The target is a Kazal-like domain-containing protein from Myxococcia.

Target sequence, which may cover just one domain: MRHRGLCQDPGQASAGAVGASCGVAGAAKCATGLFCKFPSSARCGATNKPGKCQPRPQACTADYDPVCGCDGKTYANACSAQAAGVSIKSKGGCTAP

Starting minibinder sequence: QHLSENQLIIIIQNDVADVVFTNNEKEVRDSVDEIVSIIRSSSGSKRRRLKRRFREFIDKAAKDPGAKPERVRLLREVYRRL

Co-folded model of the target and the binder:
């Protein structure tokens, strides 16, 4: 057995860089031009599941497919929320609490 | 200070979405004021393109059953005055 590989990803992303963990206690903020993108299961960070720093979109379609942002505002679609630096809380516009 | 035309389009797009959906009247006023400010501070072909995109966003939002009809009417009146 000459090759004992470790199942490790090469190069863990630097703090705040693209792909870095974010939005949980102890994590660094994403670098300028990035935003913290949560999977829906993370509930905007409430479940201790981190997001990942991703580039903000620079252009979006005109599609109207509203989403509720983690800031409690309704955005026209996921792309336009992310361009504003806001991760998606849920599909559909924000409803009353 | 110098937002690109694409950034201005995205701001208008999101302001339209929030106006037709929000229960917060302050957000309505603030969003409408921002749309008007963006378009009126632009000139020439840029202003015409921004107005066209504003109209497109209103038309798309109006098709959503969750959009408040009185807010769609408000935005169409704002558009006509620009």
């Amino acid at each position: 057995m000459r090759h004992r590989g470790l199942c490790q990803d090469p190069g863990q992303a630097s703090a705040g860089a693209v792909g870095a963990s974010c939005g949980v206690a102890g994590a660094a903020k994403c670098a300028t031009g990035l935003f913290c993108k949560f999977p829906s299961s993370a509930r905007c960070g409430a479940t201790n599941k981190p997001g990942k720093c991703q580039p903000r979109p620079q252009a979006c379609t005109a599609d109207y497919d509203p989403v509720c942002g983690c800031d409690g505002k309704t955005y026209a679609n996921a792309c336009s929320a992310q361009a504003a630096g806001v991760s998606i809380k849920s599909k559909g516009g924000c409803t009353a609490p | 200070q110098h937002l690109s035309e694409n950034q201005l389009i995205i701001i208008i797009q999101n302001d339209v979405a929030d106006v037709v959906f929000t229960n917060n009247e302050k957000e309505v006023r603030d969003s409408v004021d921002e749309i008007v400010s963006i378009i009126r501070s632009s000139s020439g072909s840029k202003r015409r393109r921004l107005k066209r995109r504003f109209r497109e966003f209103i038309d798309k939002a109006a098709k959503d059953p969750g959009a408040k009809p009185e807010r769609v009417r408000l935005l169409r009146e704002v558009y006509r005055r620009l």

All structures and binding effects described here are predicted by computation, and none has been measured in a laboratory.

The first variant changes the binder's phenylalanine 57 to tyrosine, in helix 3, and is favored by the calculation. Phe57 rests against the target's Ala62, whereas tyrosine lies against Tyr64 and Ala76 and hydrogen bonds to the Ala76 backbone. Nearby, the binder's Lys60 gains a hydrogen bond to the backbone of target Ala62, although binder Asn14 loses one to target Ser80. The benefit may come from the added hydroxyl or from this wider resettling. This variant becomes the template, the best design so far, on which further mutations are made.

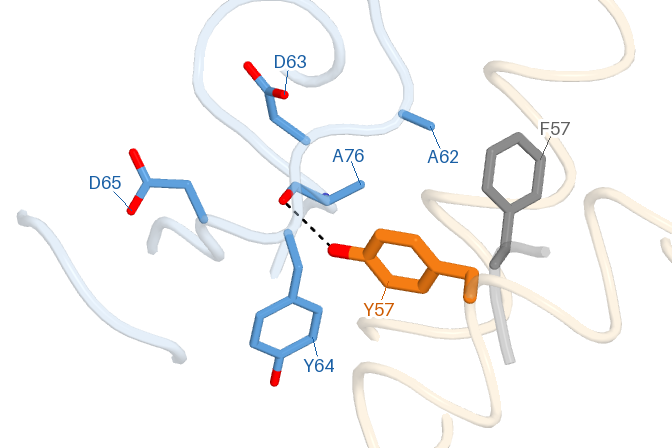
Phenylalanine 57 to tyrosine near target Ala62, Tyr64 and Ala76, with the old side chain in gray, the new one in orange and target residues in blue. Only one of the repeated predictions is pictured each time, with dashes for its possible hydrogen bonds; a bond that most other predictions lack is treated as absent in the text.

Changing glutamine 13 to methionine, in the binder's helix 1, is expected to reduce affinity sharply. Gln13 only grazes the target, while methionine settles against target Ala62 and Ala76. The binder's Asn14 regains its bond to target Ser80, but Tyr57 on the binder loses its bond to the target's Ala76 backbone. Methionine and tyrosine may be competing for the same small space. The template keeps Gln13.

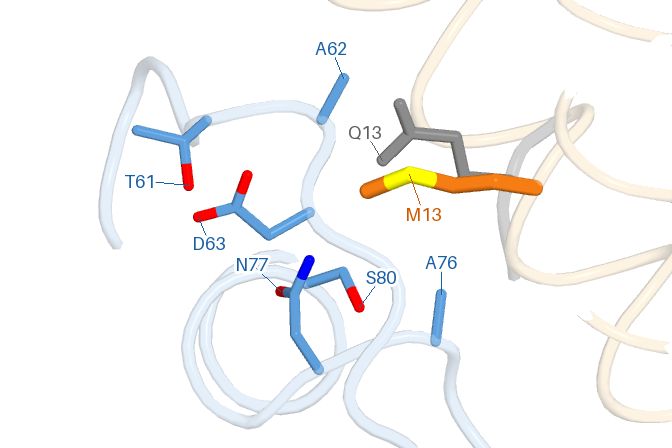
Glutamine 13 to methionine, with target Thr61, Ala62, Ala76 and Ser80.

The next variant combines aspartate 18 to glutamine, tyrosine 57 to phenylalanine and alanine 61 to valine, and the predicted effect is positive. In helix 1, Gln18 keeps the aspartate's contact with target Lys73 and adds a hydrogen bond to the backbone of target Thr74, a job suited to its longer reach and its amide group. In helix 3, Val61 sits against target Tyr64, which alanine hardly reaches. Phe57 gives up the tyrosine's hydrogen bond but still touches target Tyr64 and Ala76. No single mutation can take the credit, and all three enter the template.

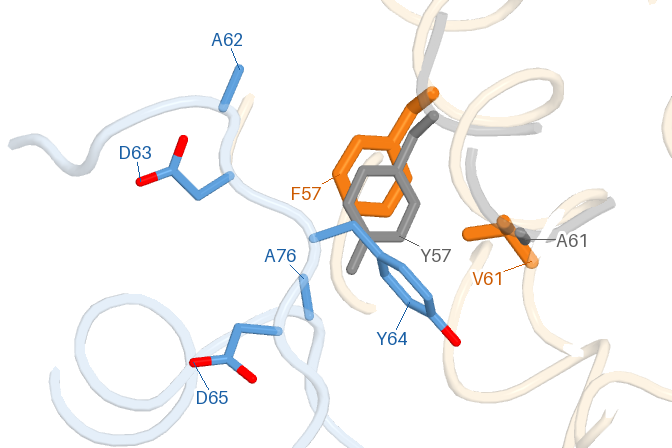
Tyrosine 57 to phenylalanine and alanine 61 to valine, beside target Ala62, Tyr64 and Ala76.

Mutating serine 41 to glycine is expected to make little difference. This position lies in the binder's helix 2, where neither residue makes lasting contact with the target. Glycine often destabilizes helices, but no clear cost appears here, and the template stays as it is.

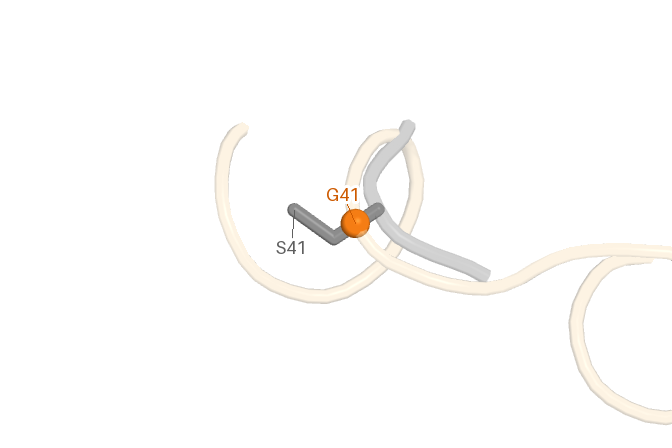
Serine 41 to glycine, with no target residue near enough to draw.

When asparagine 6 to lysine, glutamine 13 to methionine and serine 41 to glycine come together, the predicted effect is roughly neutral. In helix 1, Asn6 leans on target Ala59, which lysine only brushes. Met13 picks up contact with target Ala62, the binder's Asn14 adds a hydrogen bond to target Ser80, and Gly41 remains away from the interface. Small gains and losses may cancel, or each may simply matter little. None of the mutations is kept.

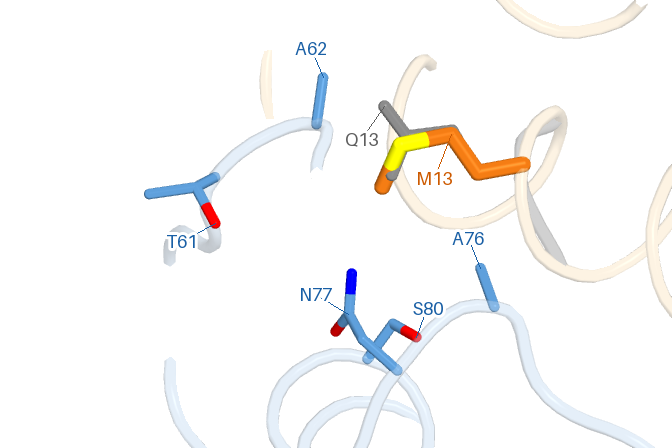
Glutamine 13 to methionine, one of this variant's mutations, near target Thr61, Ala62 and Ala76.

On its own, glutamine 13 to methionine is now neither favored nor disfavored by the calculation. Methionine again replaces glancing contacts with a steadier one on target Ala62, and binder Asn14 again bonds to target Ser80. The same mutation is strongly disfavored in the earlier template, so its surroundings matter. Plausibly, the binder's Phe57 has no hydroxyl bond for methionine to disturb, though positions 18 and 61 also differ. The template is unchanged.

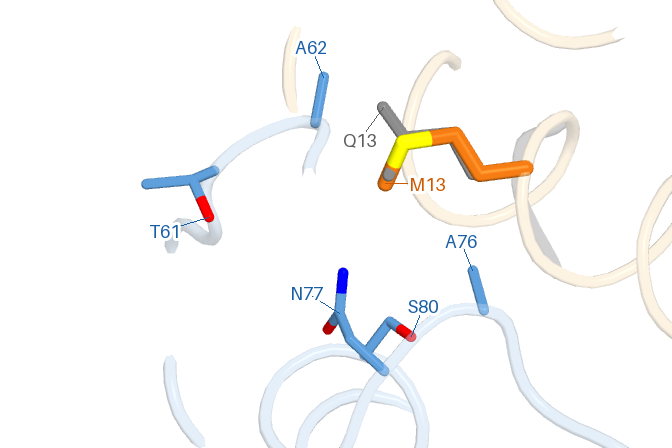
Glutamine 13 to methionine among target Thr61, Ala62, Ala76, Asn77 and Ser80.

A variant with phenylalanine 21 to methionine, aspartate 33 to asparagine and glycine 66 to lysine is expected to leave affinity about the same. Met21, in helix 1, covers target Thr74 and Gly93 just as phenylalanine does, which suggests that this patch accepts a flexible nonpolar chain in place of a ring. Binder positions 33, in helix 2, and 66, in a loop, have no persistent target contact before or after. These mutations are not carried forward.

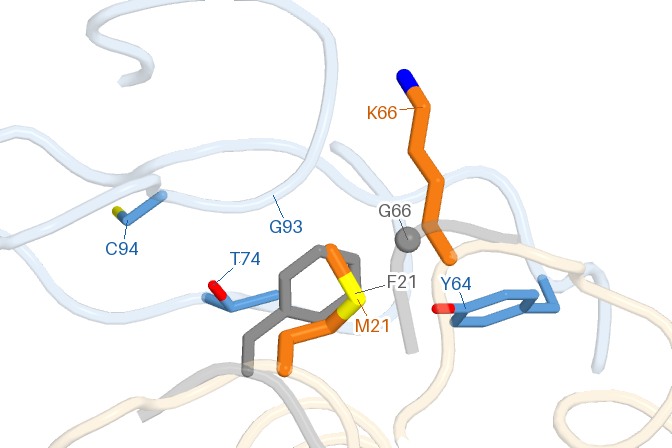
Phenylalanine 21 to methionine and glycine 66 to lysine, with target Tyr64, Thr74 and Gly93.

Changing glutamine 18 to aspartate, phenylalanine 21 to glutamine and valine 61 to alanine is strongly disfavored by the calculation. No reliable bound arrangement emerges, so the new contacts cannot be read. In the template, Gln18 bonds to the target's Thr74 backbone, Phe21 covers target Thr74 and Gly93, and Val61 meets target Tyr64. Undoing two earlier mutations while making position 21 polar probably removes too much support at once. The template retains all three residues.

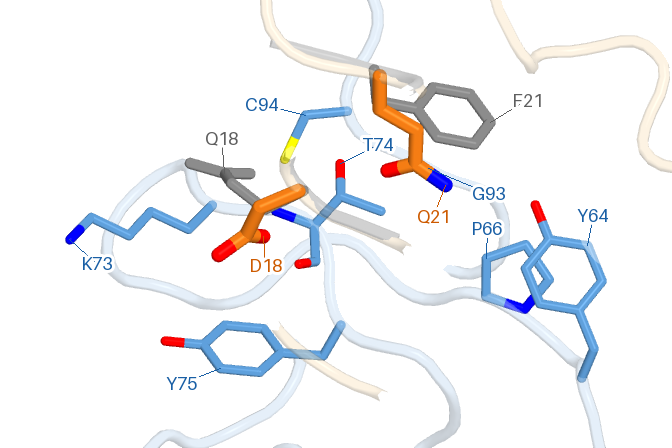
Phenylalanine 21 to glutamine and glutamine 18 to aspartate, overlaid on the template's pose near target Lys73, Thr74 and Gly93.

Isoleucine 10 to valine, in helix 1, is expected to hurt. Ile10 spans the target's Ala59, Cys60, Ser80 and Ala83, while valine, one carbon smaller, reaches only Ser80. The binder's Asn6 also loses touch with target Ala59, and binder Gln7 loses a hydrogen bond to target Gln58. Isoleucine seems to fill this largely nonpolar patch and steady the start of the helix, and it stays in the template.

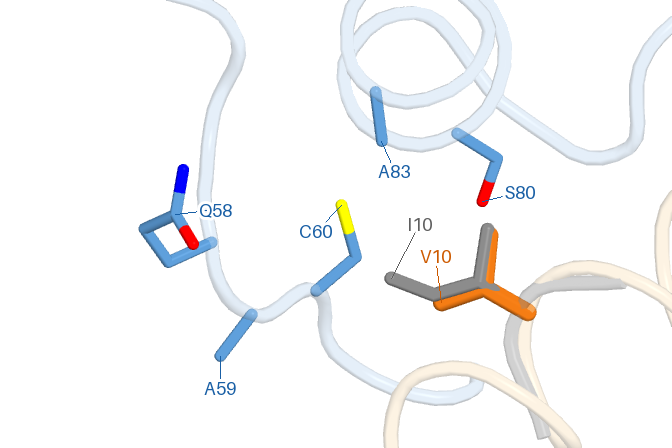
Isoleucine 10 to valine, facing target Ala59, Cys60, Ser80 and Ala83.

For arginine 53 to leucine, in helix 3, the predicted effect is negligible. Arg53 just skims target Ala62, and leucine finds no regular partner on the target. The binder's Gln13 gains contact with that same alanine, to no evident benefit. Position 53 appears peripheral, and the template keeps its arginine.

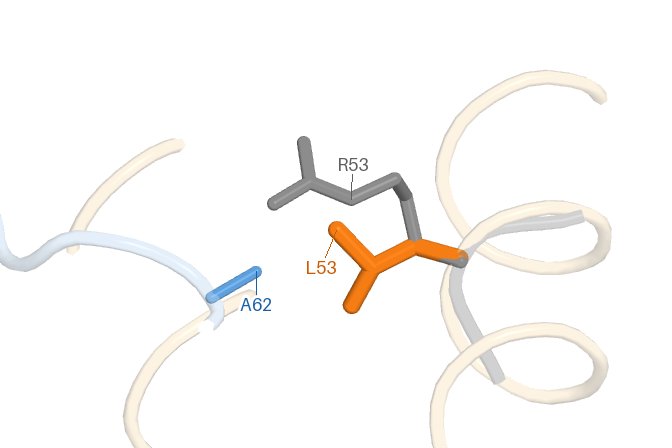
Arginine 53 to leucine, next to target Ala62.

Together, glutamine 13 to methionine, valine 16 to alanine, phenylalanine 21 to methionine and lysine 60 to arginine are expected to enhance affinity. Much of the change gathers around target Ala62, which the binder's Met13, Phe57 and Arg60 now all press against. Arg60 preserves lysine's hydrogen bond to that residue's backbone, though not its contact with target Tyr64. Met21 still covers target Thr74 and Gly93, and position 16 stays out of the interface.

Elsewhere, binder Asn14 gains a bond to target Ser80, and binder Asp64 loses one to target Tyr64. Closer enclosure of target Ala62 is a plausible explanation. Both methionines have appeared in neutral variants, so the gain could depend on Arg60, Ala16 or the combination. All four mutations join the template.

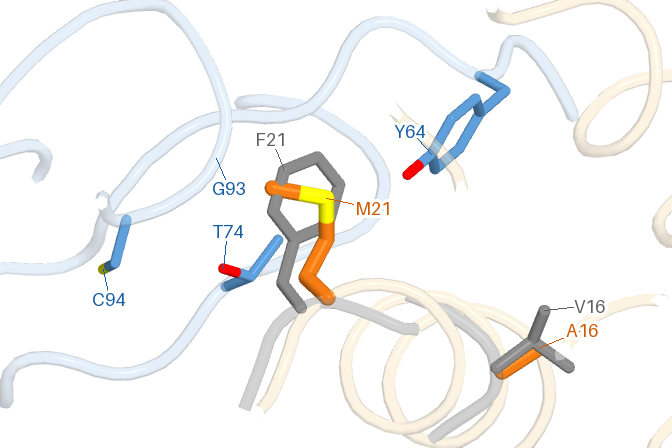
Phenylalanine 21 to methionine and valine 16 to alanine, with target Tyr64, Thr74 and Gly93.

The combination of glutamine 7 to tyrosine, isoleucine 10 to leucine, valine 61 to isoleucine and aspartate 64 to isoleucine has a strongly negative predicted effect. Tyr7 loses glutamine's hydrogen bond to target Gln58 and finds nothing in exchange. Leu10, the same size as isoleucine but branched differently, retains only target Cys60 from the patch that Ile10 covers. Ile61 and Ile64 both maintain contact with target Tyr64. The losses point toward the start of helix 1, although no mutation is isolated, and the variant is set aside.

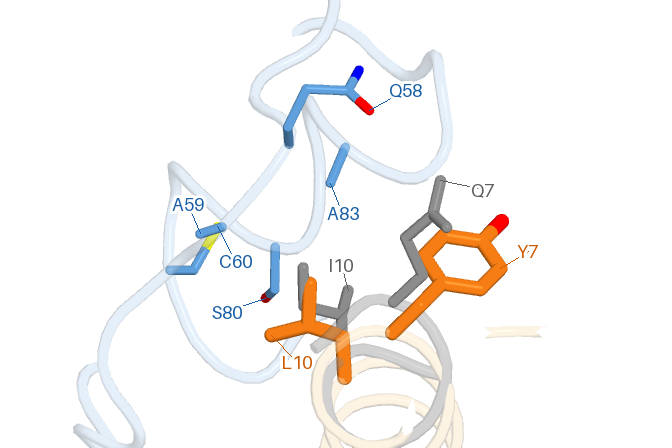
Isoleucine 10 to leucine and glutamine 7 to tyrosine, near target Gln58, Ala59 and Cys60.

Another variant carries glutamine 7 to glutamate, methionine 13 to glutamine, glutamine 18 to isoleucine and aspartate 64 to glutamate, and is expected to reduce affinity greatly. The binder shifts on the target. Glu7 still bonds to target Gln58, but Gln13 makes only faint contact and Glu64 has no stable partner. Ile18 lies along target Thr74, Tyr75 and Ala76, with a side chain that cannot replace glutamine's hydrogen bond.

In the shifted position, binder Asn14 loses its bonds to target Ser80. A new salt bridge between binder Asp15 and target Lys73 apparently does not make up for these losses. The template stands.

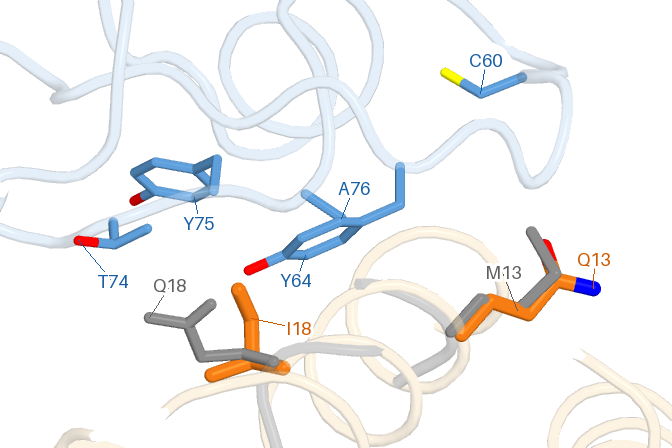
Glutamine 18 to isoleucine and methionine 13 to glutamine, with the template overlaid on the variant's pose near target Cys60, Thr74, Tyr75 and Ala76.

Asparagine 14 to threonine, in helix 1, is expected to hurt considerably. Asn14 nestles against the target's Tyr75 and Ser80, hydrogen bonding to the backbones of Ala76 and Ser80 and to the serine's side chain. Threonine keeps only the Tyr75 contact. Asparagine's amide can donate and accept hydrogen bonds at once, and the shorter threonine probably cannot bring its hydroxyl to the same partners. Asn14 remains in the template.

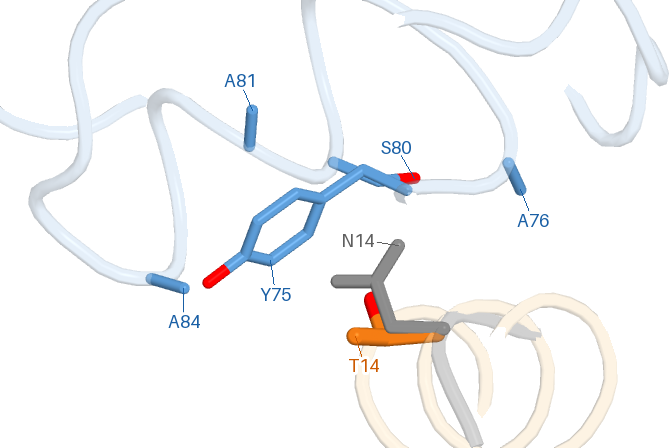
Asparagine 14 to threonine, beside target Tyr75, Ala76 and Ser80.

One helical turn along, alanine 17 to phenylalanine is heavily disfavored by the calculation. The methyl group of Ala17 fits against target Tyr75 and Ala76, while with phenylalanine the binder cannot be placed with confidence. The likely reason is that the helix approaches the target too closely here to admit a ring. The template keeps alanine.

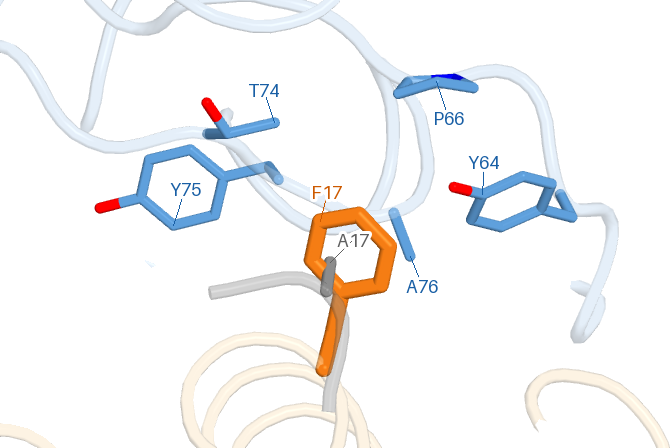
Alanine 17 to phenylalanine, with target Tyr64, Thr74, Tyr75 and Ala76.

For aspartate 64 to leucine, in the loop after helix 3, the predicted effect is negative. Leucine keeps the contact with target Tyr64 and adds target Pro66, and the binder's Met13 also gains contacts. However, binder Asn6, Gln7 and Ala17 lose their respective holds on target Ala59, Gln58 and Tyr75. Extra contact at the loop may come at the price of how helix 1 sits, and the mutation is not adopted.

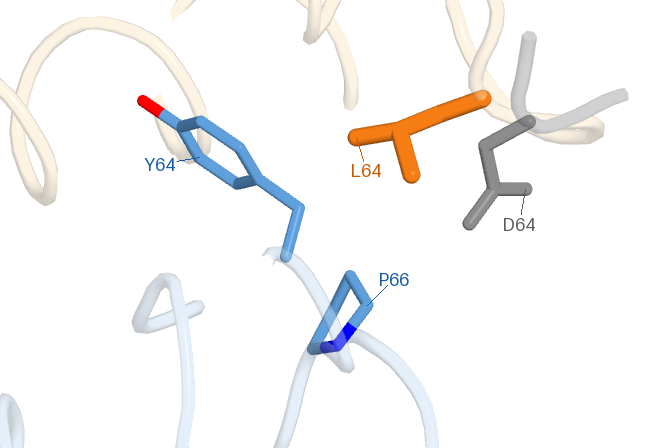
Aspartate 64 to leucine, near target Tyr64 and Pro66.

The best design overall is the template carrying Met13, Ala16, Gln18, Met21, Arg60 and Val61, with position 57 back at its original phenylalanine. It is strongly favored over the starting design by the calculation, and its interface is predicted with confidence.

Final sequence: QHLSENQLIIIIMNDAAQVVMTNNEKEVRDSVDEIVSIIRSSSGSKRRRLKRRFREFIDRVAKDPGAKPERVRLLREVYRRL

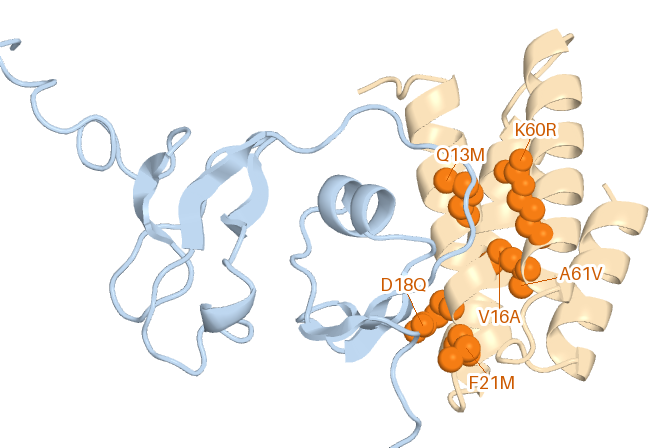
The whole final complex, with the target in pale blue, the binder in pale orange and side chains that differ from the start as orange spheres.

Against this target, the predictions favor a closely seated helix 1. The clearest evidence, from single mutations, supports isoleucine at binder position 10 to span target Ala59, Cys60, Ser80 and Ala83, asparagine at 14 to bond with target Ala76 and Ser80, and a small residue at 17 against target Tyr75 and Ala76. Combined mutations suggest a hydrogen bonding side chain at 7 for target Gln58, glutamine at 18 for the target's Thr74 backbone, and methionine or phenylalanine at 21 over target Thr74 and Gly93.

Around the target's Ala62 and Tyr64, the favored arrangement uses the binder's nonpolar Met13, Phe57 and Val61, with Arg60 bonding to the target backbone and aspartate preferred over leucine at binder position 64. The changes tried at binder positions 33, 41, 53 and 66 appear to matter little. The calculations argue against shortening Ile10 or Asn14, adding bulk at 17, pairing Met13 with Tyr57, and gaining contacts elsewhere at the expense of those along helix 1.